# Reshaping a nanobody against a JAB domain-containing protein

The target is a bacterial JAB domain-containing protein.

Target sequence: MDLDSTLDVTIELPQACWKQIISHCRRKLNSEFIAGESEEKKAFGLVAGNKEDAGIIVKRCFALKKNARYQLPYSEYMNKILAHHAIPSETGLANRGWVADPQELKDVTRNCQEQGLTILGAYHMHRVAWQHDATRDTPTELDGILAAGSRMIMFVVSMVDPQKPMMRAFYEGDIAREIPISLVF

Starting nanobody, numbered sequentially along its chain: QVQLQESGGGLVQAGGSLRLSCAASGTSFSTKPVGWYRQAPGKERELVAGILSEVMRIYADSVKGRFTISRDNAKNTVYLQMNSLKPEDTAVYYCAVFKGVDLQVLSNVSYWGQGTQVTVSS

Predicted starting complex, target first:
């Protein structure tokens, strides 16, 4: 199945993956960091599974520990993108964004290959309400710019209210290309 | 005083369809997690489907792809469309309103409906 050509599909997300993602987001939001992890209130990770005729079936979710955002060459690239496109927020431009650590990505890719899984996309957390976007459950303009052409699904997790988390999925972070999520247990 | 009234149950042949409705008074479905439990003879109540939020639905694996939960906020009514019914779906179906988002935890149920019987003949 080619996601570029089939926008009428649904993502089947196991409840266990949902709980893992929300637990990850809550832990980081509460500054409860584990060994080897970036000490930032940012939560991001990878989502893996299979594309089938009946839909997109998530099998695994992988919380990422490290943020390569501040390492060359990523820092220069991200600083340029943020300077041009970012909306002002409580966090300074130099401290915004995330980049998967190359070794972590390699390890997840190997794990997925061994299990017959494909990396379907990534999740990341929005934690602060904005005056013009109180729910923060959709991609920002920056999210869309960074994800354009990726052929990946962006899972946006709104933790504006940590007791009522929301998650929505968008092909290539494009707000016009939402893919519905159904939790299954 | 909160009341939940289920309707739409009955007898249907295997492969058939039914649509259950649950109308609420004394509370609003638009602000709370809502869902359907069922109880077959000799079994415990089990979650079938639920609405966690405006965008999030949850389904038991045994009904995914066959059952669809929806909500009409203007009518303060929740629906369960049941297609491709099997004899194993025979049960009393209960509408529920929840005080938390973990719908499989029975202590999160704030209000139960009276139940409606669904019988699927082979």
């Amino acid at each position: 199945m080619d996601l570029d050509s089939t926008l009428d599909v649904t993502i089947e997300l196991p409840q266990a993956c949902w709980k893992q993602i929300i637990s990850h987001c809550r832990r980081k939001l509460n500054s409860e960091f584990i060994a080897g992890e970036s000490e930032e209130k940012k939560a991001f990770g990878l989502v893996a599974g299979n594309k089938e005729d009946a839909g997109i079936i998530v099998k695994r979710c992988f919380a990422l520990k490290k943020n390569a955002r501040y390492q060359l060459p990523y820092s220069e690239y991200m600083n340029k993108i943020l300077a041009h496109h970012a909306i002002p927020s409580e966090t300074g431009l130099a401290n915004r964004g995330w980049v998967a650590d190359p070794q972590e990505l390699k390890d997840v890719t190997r794990n997925c290959q061994e299990q017959g899984l494909t990396i379907l996309g990534a999740y990341h957390m929005h934690r602060v309400a904005w005056q013009h976007d109180a729910t923060r459950d959709t991609p920002t303009e920056l999210d869309g710019i960074l994800a354009a052409g990726s052929r990946m699904i962006m899972f946006v997790v709104s933790m504006v209210d940590p007791q009522k988390p929301m998650m929505r999925a968008f092909y290539e972070g494009d707000i016009a290309r939402e893919i519905p999520i159904s939790l299954v247990f | 005083q909160v009341q939940l009234q289920e309707s739409g149950g009955g007898l249907v042949q295997a492969g058939g369809s039914l649509r259950l409705s649950c109308a609420a008074s004394g509370t609003s479905f638009s602000t709370k997690p809502v869902g359907w439990y069922r109880q077959a003879p000799g079994k415990e109540r089990e979650l079938v489907a639920g609405i966690l939020s405006e965008v999030m639905r949850i389904y038991a694996d045994s009904v995914k792809g066959r059952f669809t939960i929806s909500r009409d906020n203007a009518k303060n009514t929740v629906y369960l469309q049941m297609n491709s019914l099997k004899p194993e779906d025979t049960a009393v179906y209960y509408c529920a309103v929840f005080k938390g988002v973990d719908l499989q935890v029975l202590s999160n149920v704030s209000y139960w409906g009276q139940g409606t019987q669904v019988t699927v003949s082979s």

All structures and binding outcomes described here are computed predictions, and none comes from an experiment.

## CDR3 and CDR2 beside target residues 163 to 166

The first mutant carries V101->T in the nanobody's CDR3, and predicted binding is stronger. V101 only grazes target Q163, while T101 lightly touches Q163, K164 and P165. Threonine keeps valine's branched shape but has a hydroxyl, which may suit this largely polar patch. This mutant becomes the reference, the best design so far, on which further changes are made and judged.

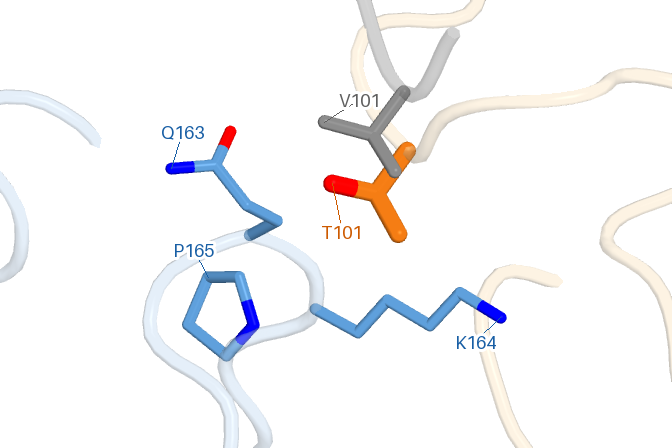
V101->T beside target Q163, K164 and P165, with the old side chain gray, the new one orange and target residues blue. Here and below, any dashes link polar atoms that lie close in one sampled model; the discussion ignores those that don't recur across predictions.

In CDR2, S53->P is predicted to weaken binding greatly. S53 makes only glancing contact with target M166, yet the mutant has no reliable placement on the target. Proline restricts the backbone and removes its amide hydrogen, so the cost may lie in the shape of the loop.

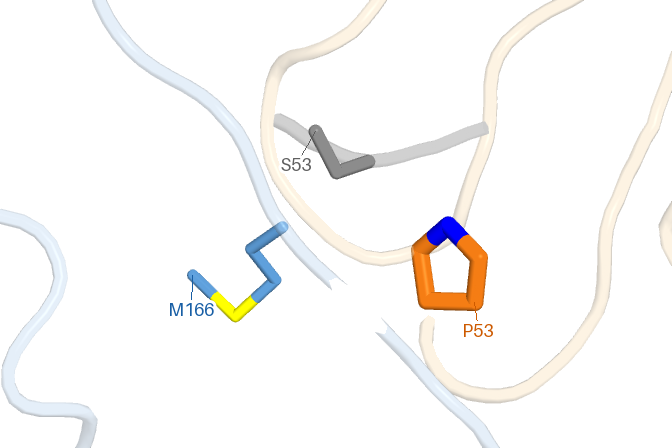
S53->P near target M166.

## Around the target's terminal strand and Q15

With Y59->D in CDR2, predicted binding is much weaker. Y59 rests against target S182, and its backbone hydrogen-bonds to those of target L183 and F185. Aspartate keeps the backbone bonds but loses the packing, which suggests that the side chain matters even where the main chains pair.

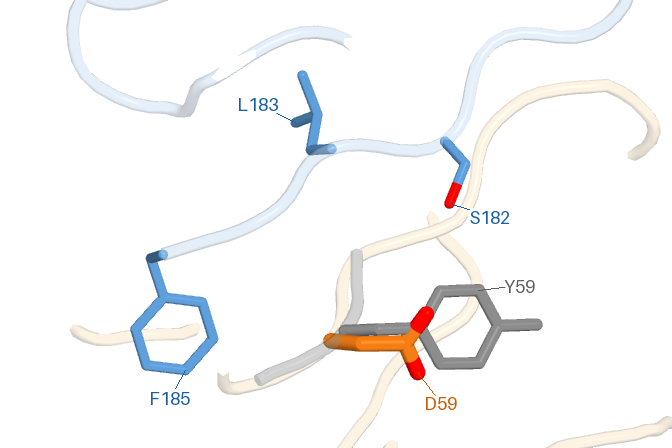
Y59->D with target S182, L183 and F185.

The CDR3 change Q104->L is expected to hurt. Both side chains lie against target F185, but only glutamine hydrogen-bonds to target Q15. Leucine has no polar group to offer, and its extra hydrophobicity apparently does not repay the loss.

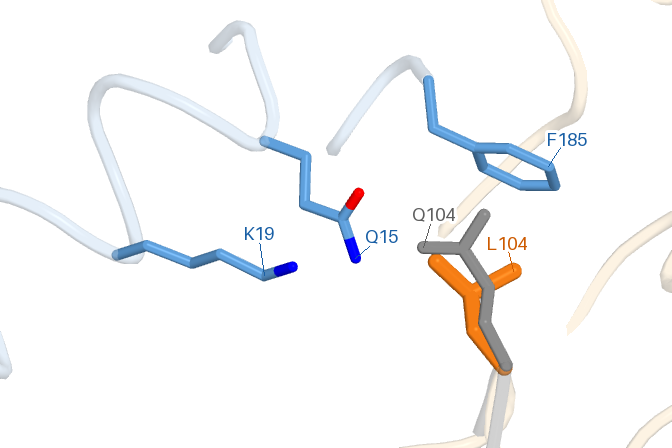
Q104->L with target Q15, K19 and F185.

Back in CDR2, I58->F sharply reduces predicted binding. I58 nestles against target Q15, L183 and F185, whereas the mutant yields no dependable model of the complex. Phenylalanine is also hydrophobic, so the likely problem is fitting a larger, flat ring into this space.

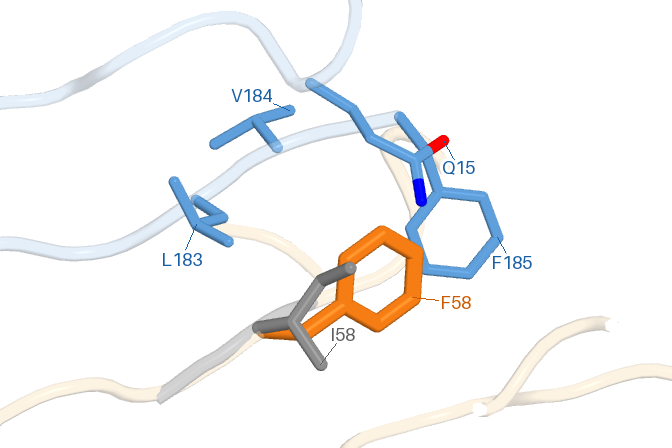
I58->F laid onto the earlier design's pose, with target Q15, L183, V184 and F185.

At the same position, I58->E is expected to hurt badly. Again the bound arrangement is uncertain. Glutamate would put a charge against target L183 and F185, whose nonpolar side chains cannot replace the water that a carboxylate sheds on burial.

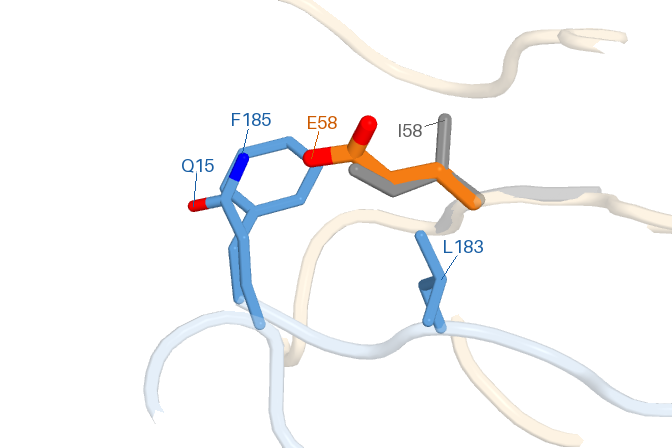
I58->E laid onto the earlier design's pose, with target Q15, L183 and F185.

## The flanks of the paired strands

Predicted binding is reduced by L52->T in CDR2. L52 just brushes target L183, and the shorter threonine has no lasting contact with the target. Leucine may help shelter the hydrophobic patch or support its own loop, although so light a contact explains little.

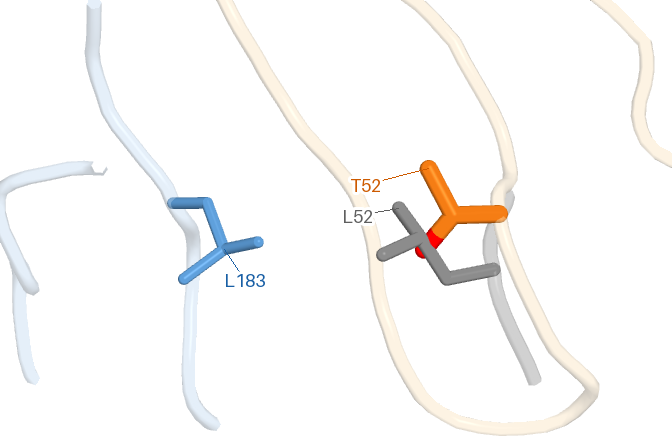
L52->T near target L183.

The next mutant has T101->K in CDR3, and its predicted binding is far weaker. T101 skims target Q163, K164 and P165, but the lysine version cannot be placed with confidence. A long, positive side chain might crowd the patch or repel K164, so polarity alone seems insufficient. T101 stays.

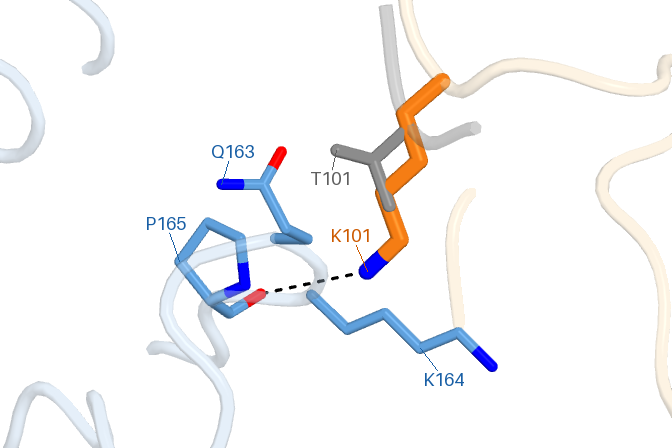
T101->K with target Q163, K164 and P165.

In CDR2, V55->D is predicted to weaken binding severely. V55 leans on target R168, so a salt bridge might seem within reach, but no trustworthy complex emerges with aspartate. Repulsion from nearby target E178 is one possible cause, and the loss of valine's branched shape is another.

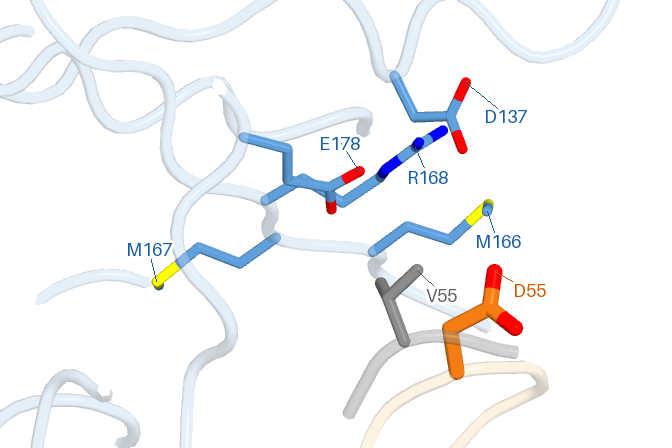
V55->D with target D137, M166, M167, R168 and E178.

For L52->Y, predicted binding is greatly reduced. Leucine's faint contact with target L183 gives way to an unresolved binding mode, perhaps because the ring is too bulky. With the smaller threonine also losing ground, this position seems to prefer a medium-sized aliphatic residue.

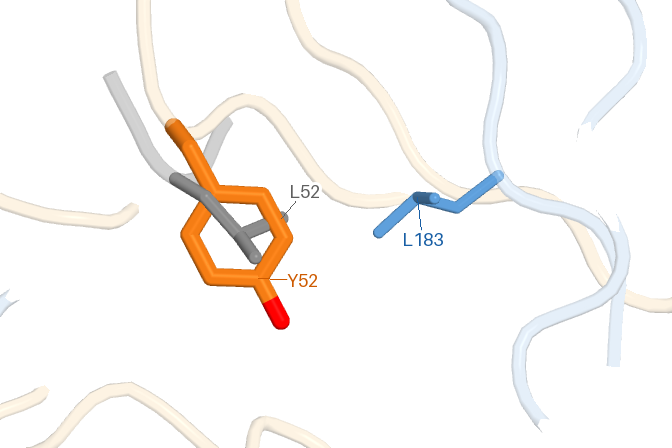
L52->Y near target L183.

The change V55->T is expected to help. Threonine sits against target R168 just as valine does, so the contacts do not explain the gain. Unlike aspartate, it adds polarity while staying neutral and keeping valine's shape, which plausibly suits a surface bearing both charges. The reference now carries T55 and T101.

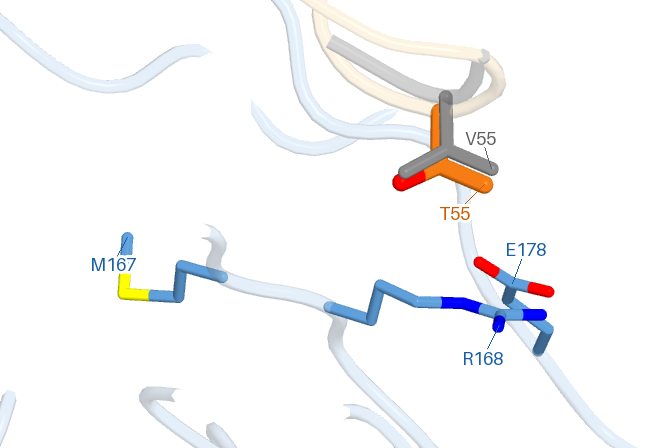
V55->T with target M167, R168 and E178.

## CDR1

With S28->T, predicted binding is essentially unchanged. Neither residue makes a persistent contact with the target, consistent with an extra methyl group mattering little here. Elsewhere, nanobody M56 gains contact with target I181, without evident benefit. The reference keeps S28.

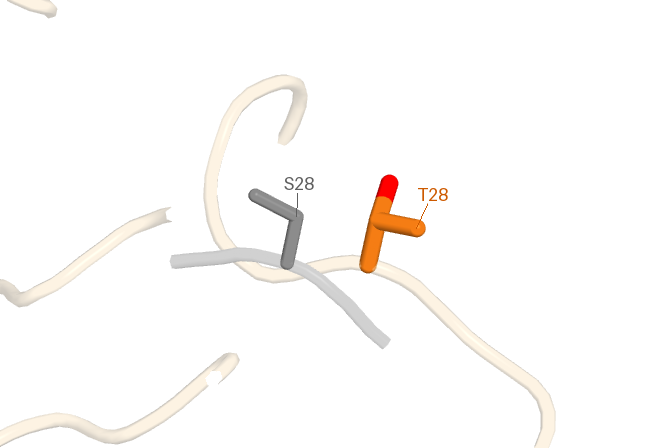
S28->T, with no target residue close enough to be drawn.

## The hydrophobic patch around target L183 and F185

Predicted binding is far weaker after I58->T in CDR2. Isoleucine's fit against target Q15, L183 and F185 is replaced by no convincing bound structure. Threonine retains the branching but is smaller and more polar. Taken with phenylalanine and glutamate, it suggests that this site needs both the shape and the nonpolar surface of isoleucine.

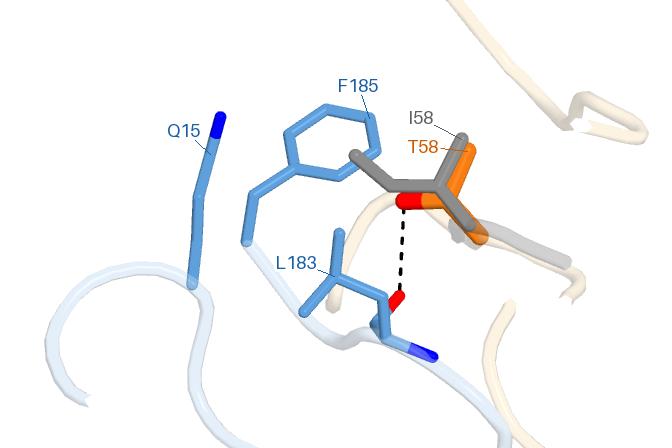
I58->T with target Q15, L183 and F185.

Nearby, M56->L leaves predicted binding about the same. M56 presses against target W18, M167 and L183, while leucine keeps W18 and L183 and trades M167 for I181. Similar hydrophobic bulk appears to serve equally well, and the change is not carried forward.

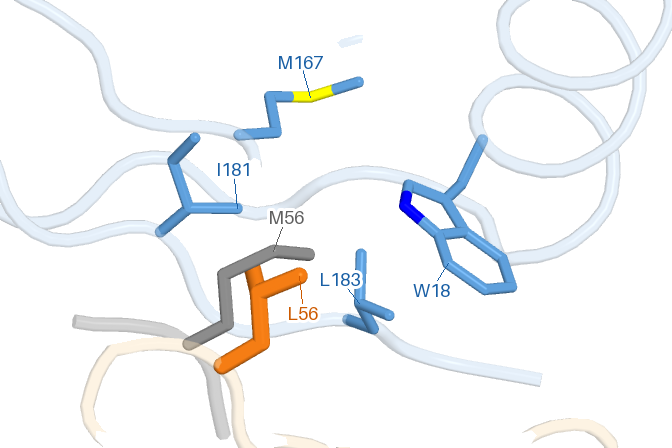
M56->L with target W18, M167, I181 and L183.

Q104->L comes up again, now alongside T55, and is predicted to weaken binding. As before, contact with target F185 survives and the hydrogen bond to target Q15 disappears. The same result in both backgrounds supports a role for the glutamine amide.

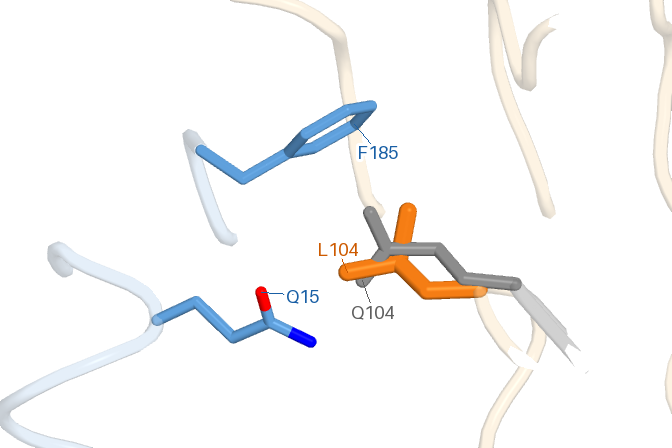
Q104->L with target Q15 and F185.

The CDR2 change M56->A is expected to hurt a great deal. The mutant finds no well-defined position on the target, and a lone methyl group probably cannot span target W18, M167 and L183 as methionine does. Since leucine is tolerated, nonpolar volume seems more important than methionine itself.

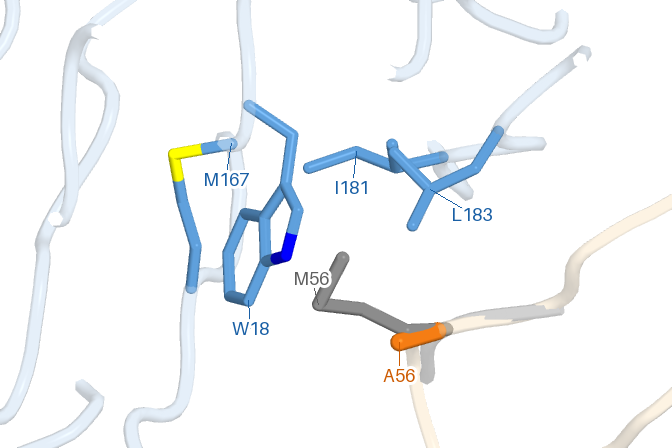
M56->A laid onto the earlier design's pose, with target W18, M167, I181 and L183.

## Backbone pairing along CDR2

When Y59->D is made in the reference containing T55, predicted binding is weaker. The backbone bonds to target L183 and F185 persist, and aspartate now hydrogen-bonds to target S182 in place of tyrosine's packing. Nanobody T55 also gains hydrogen bonds to target E178 and the I181 backbone, and nanobody M56 reaches I181. These additions may explain why the loss is milder than before, but Y59 stays.

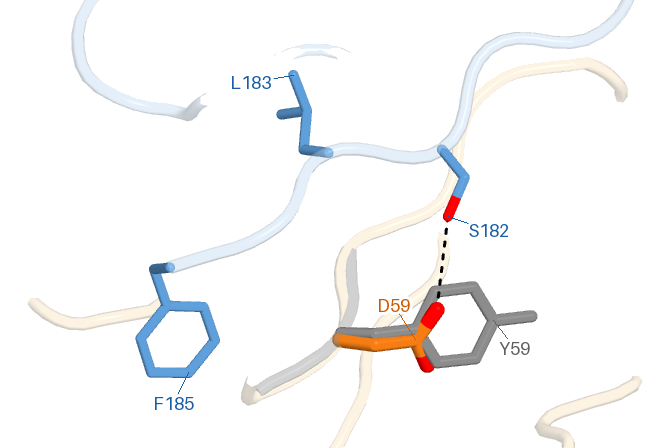
Y59->D beside target S182, L183 and F185.

The change R57->T is predicted to strengthen binding. Arginine and threonine both pair through their backbones with target I181 and L183. In the mutant, nanobody T55 gains hydrogen bonds to target E178 and the I181 backbone, and nanobody M56 settles against I181. Threonine favors extended strands and may steady this pairing, though the same gains accompany Y59->D and so cannot guarantee improvement. T57 joins the reference.

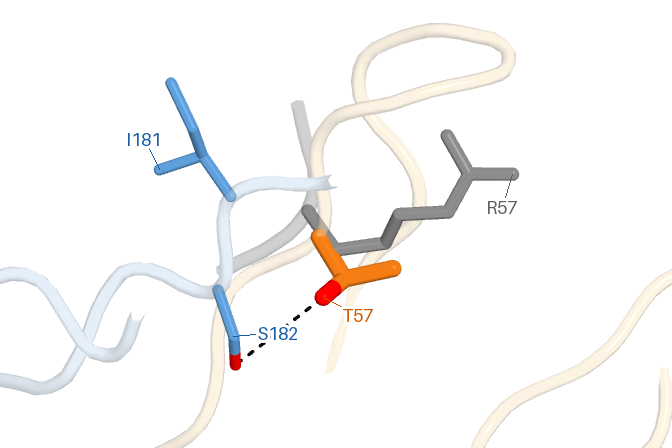
R57->T with target I181 and S182.

## The whole interface

The best design combines V101->T, V55->T and R57->T. Its predicted binding is much stronger than that of the starting nanobody, and its interface is modelled with confidence.

Final sequence: QVQLQESGGGLVQAGGSLRLSCAASGTSFSTKPVGWYRQAPGKERELVAGILSETMTIYADSVKGRFTISRDNAKNTVYLQMNSLKPEDTAVYYCAVFKGTDLQVLSNVSYWGQGTQVTVSS

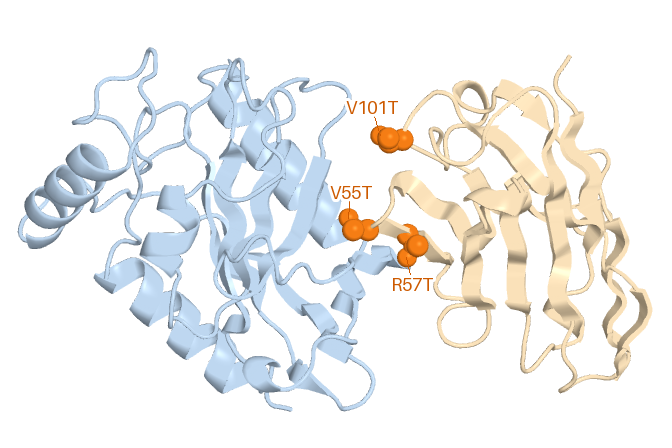
The final complex, with the target pale blue, the nanobody pale orange and the changed side chains T55, T57 and T101 as orange spheres.

The predictions favor a binder whose CDR2 and adjoining framework run along the target's terminal strand, with the backbones of nanobody positions 55, 57, 59 and 61 bonding to target I181, L183 and F185. Hydrophobic side chains complete that pairing: methionine or leucine at 56 against target W18 and L183, and isoleucine at 58 against target L183 and F185. In the framework, L47 and A60 meet target F185, D61 and K64 meet target V184, and K64 forms a salt bridge with target E12, although no mutant tests these residues.

Around this core, the predictions favor small, neutral threonine at nanobody positions 55, 57 and 101, leucine at 52, and a glutamine at 104 that can hydrogen-bond to target Q15. They also prefer tyrosine to aspartate at 59, even though its packing with target S182 is absent from the final model. They argue against proline at 53, aspartate at 55, lysine at 101, a very small side chain at 56, and aromatic or polar replacements at 52 and 58.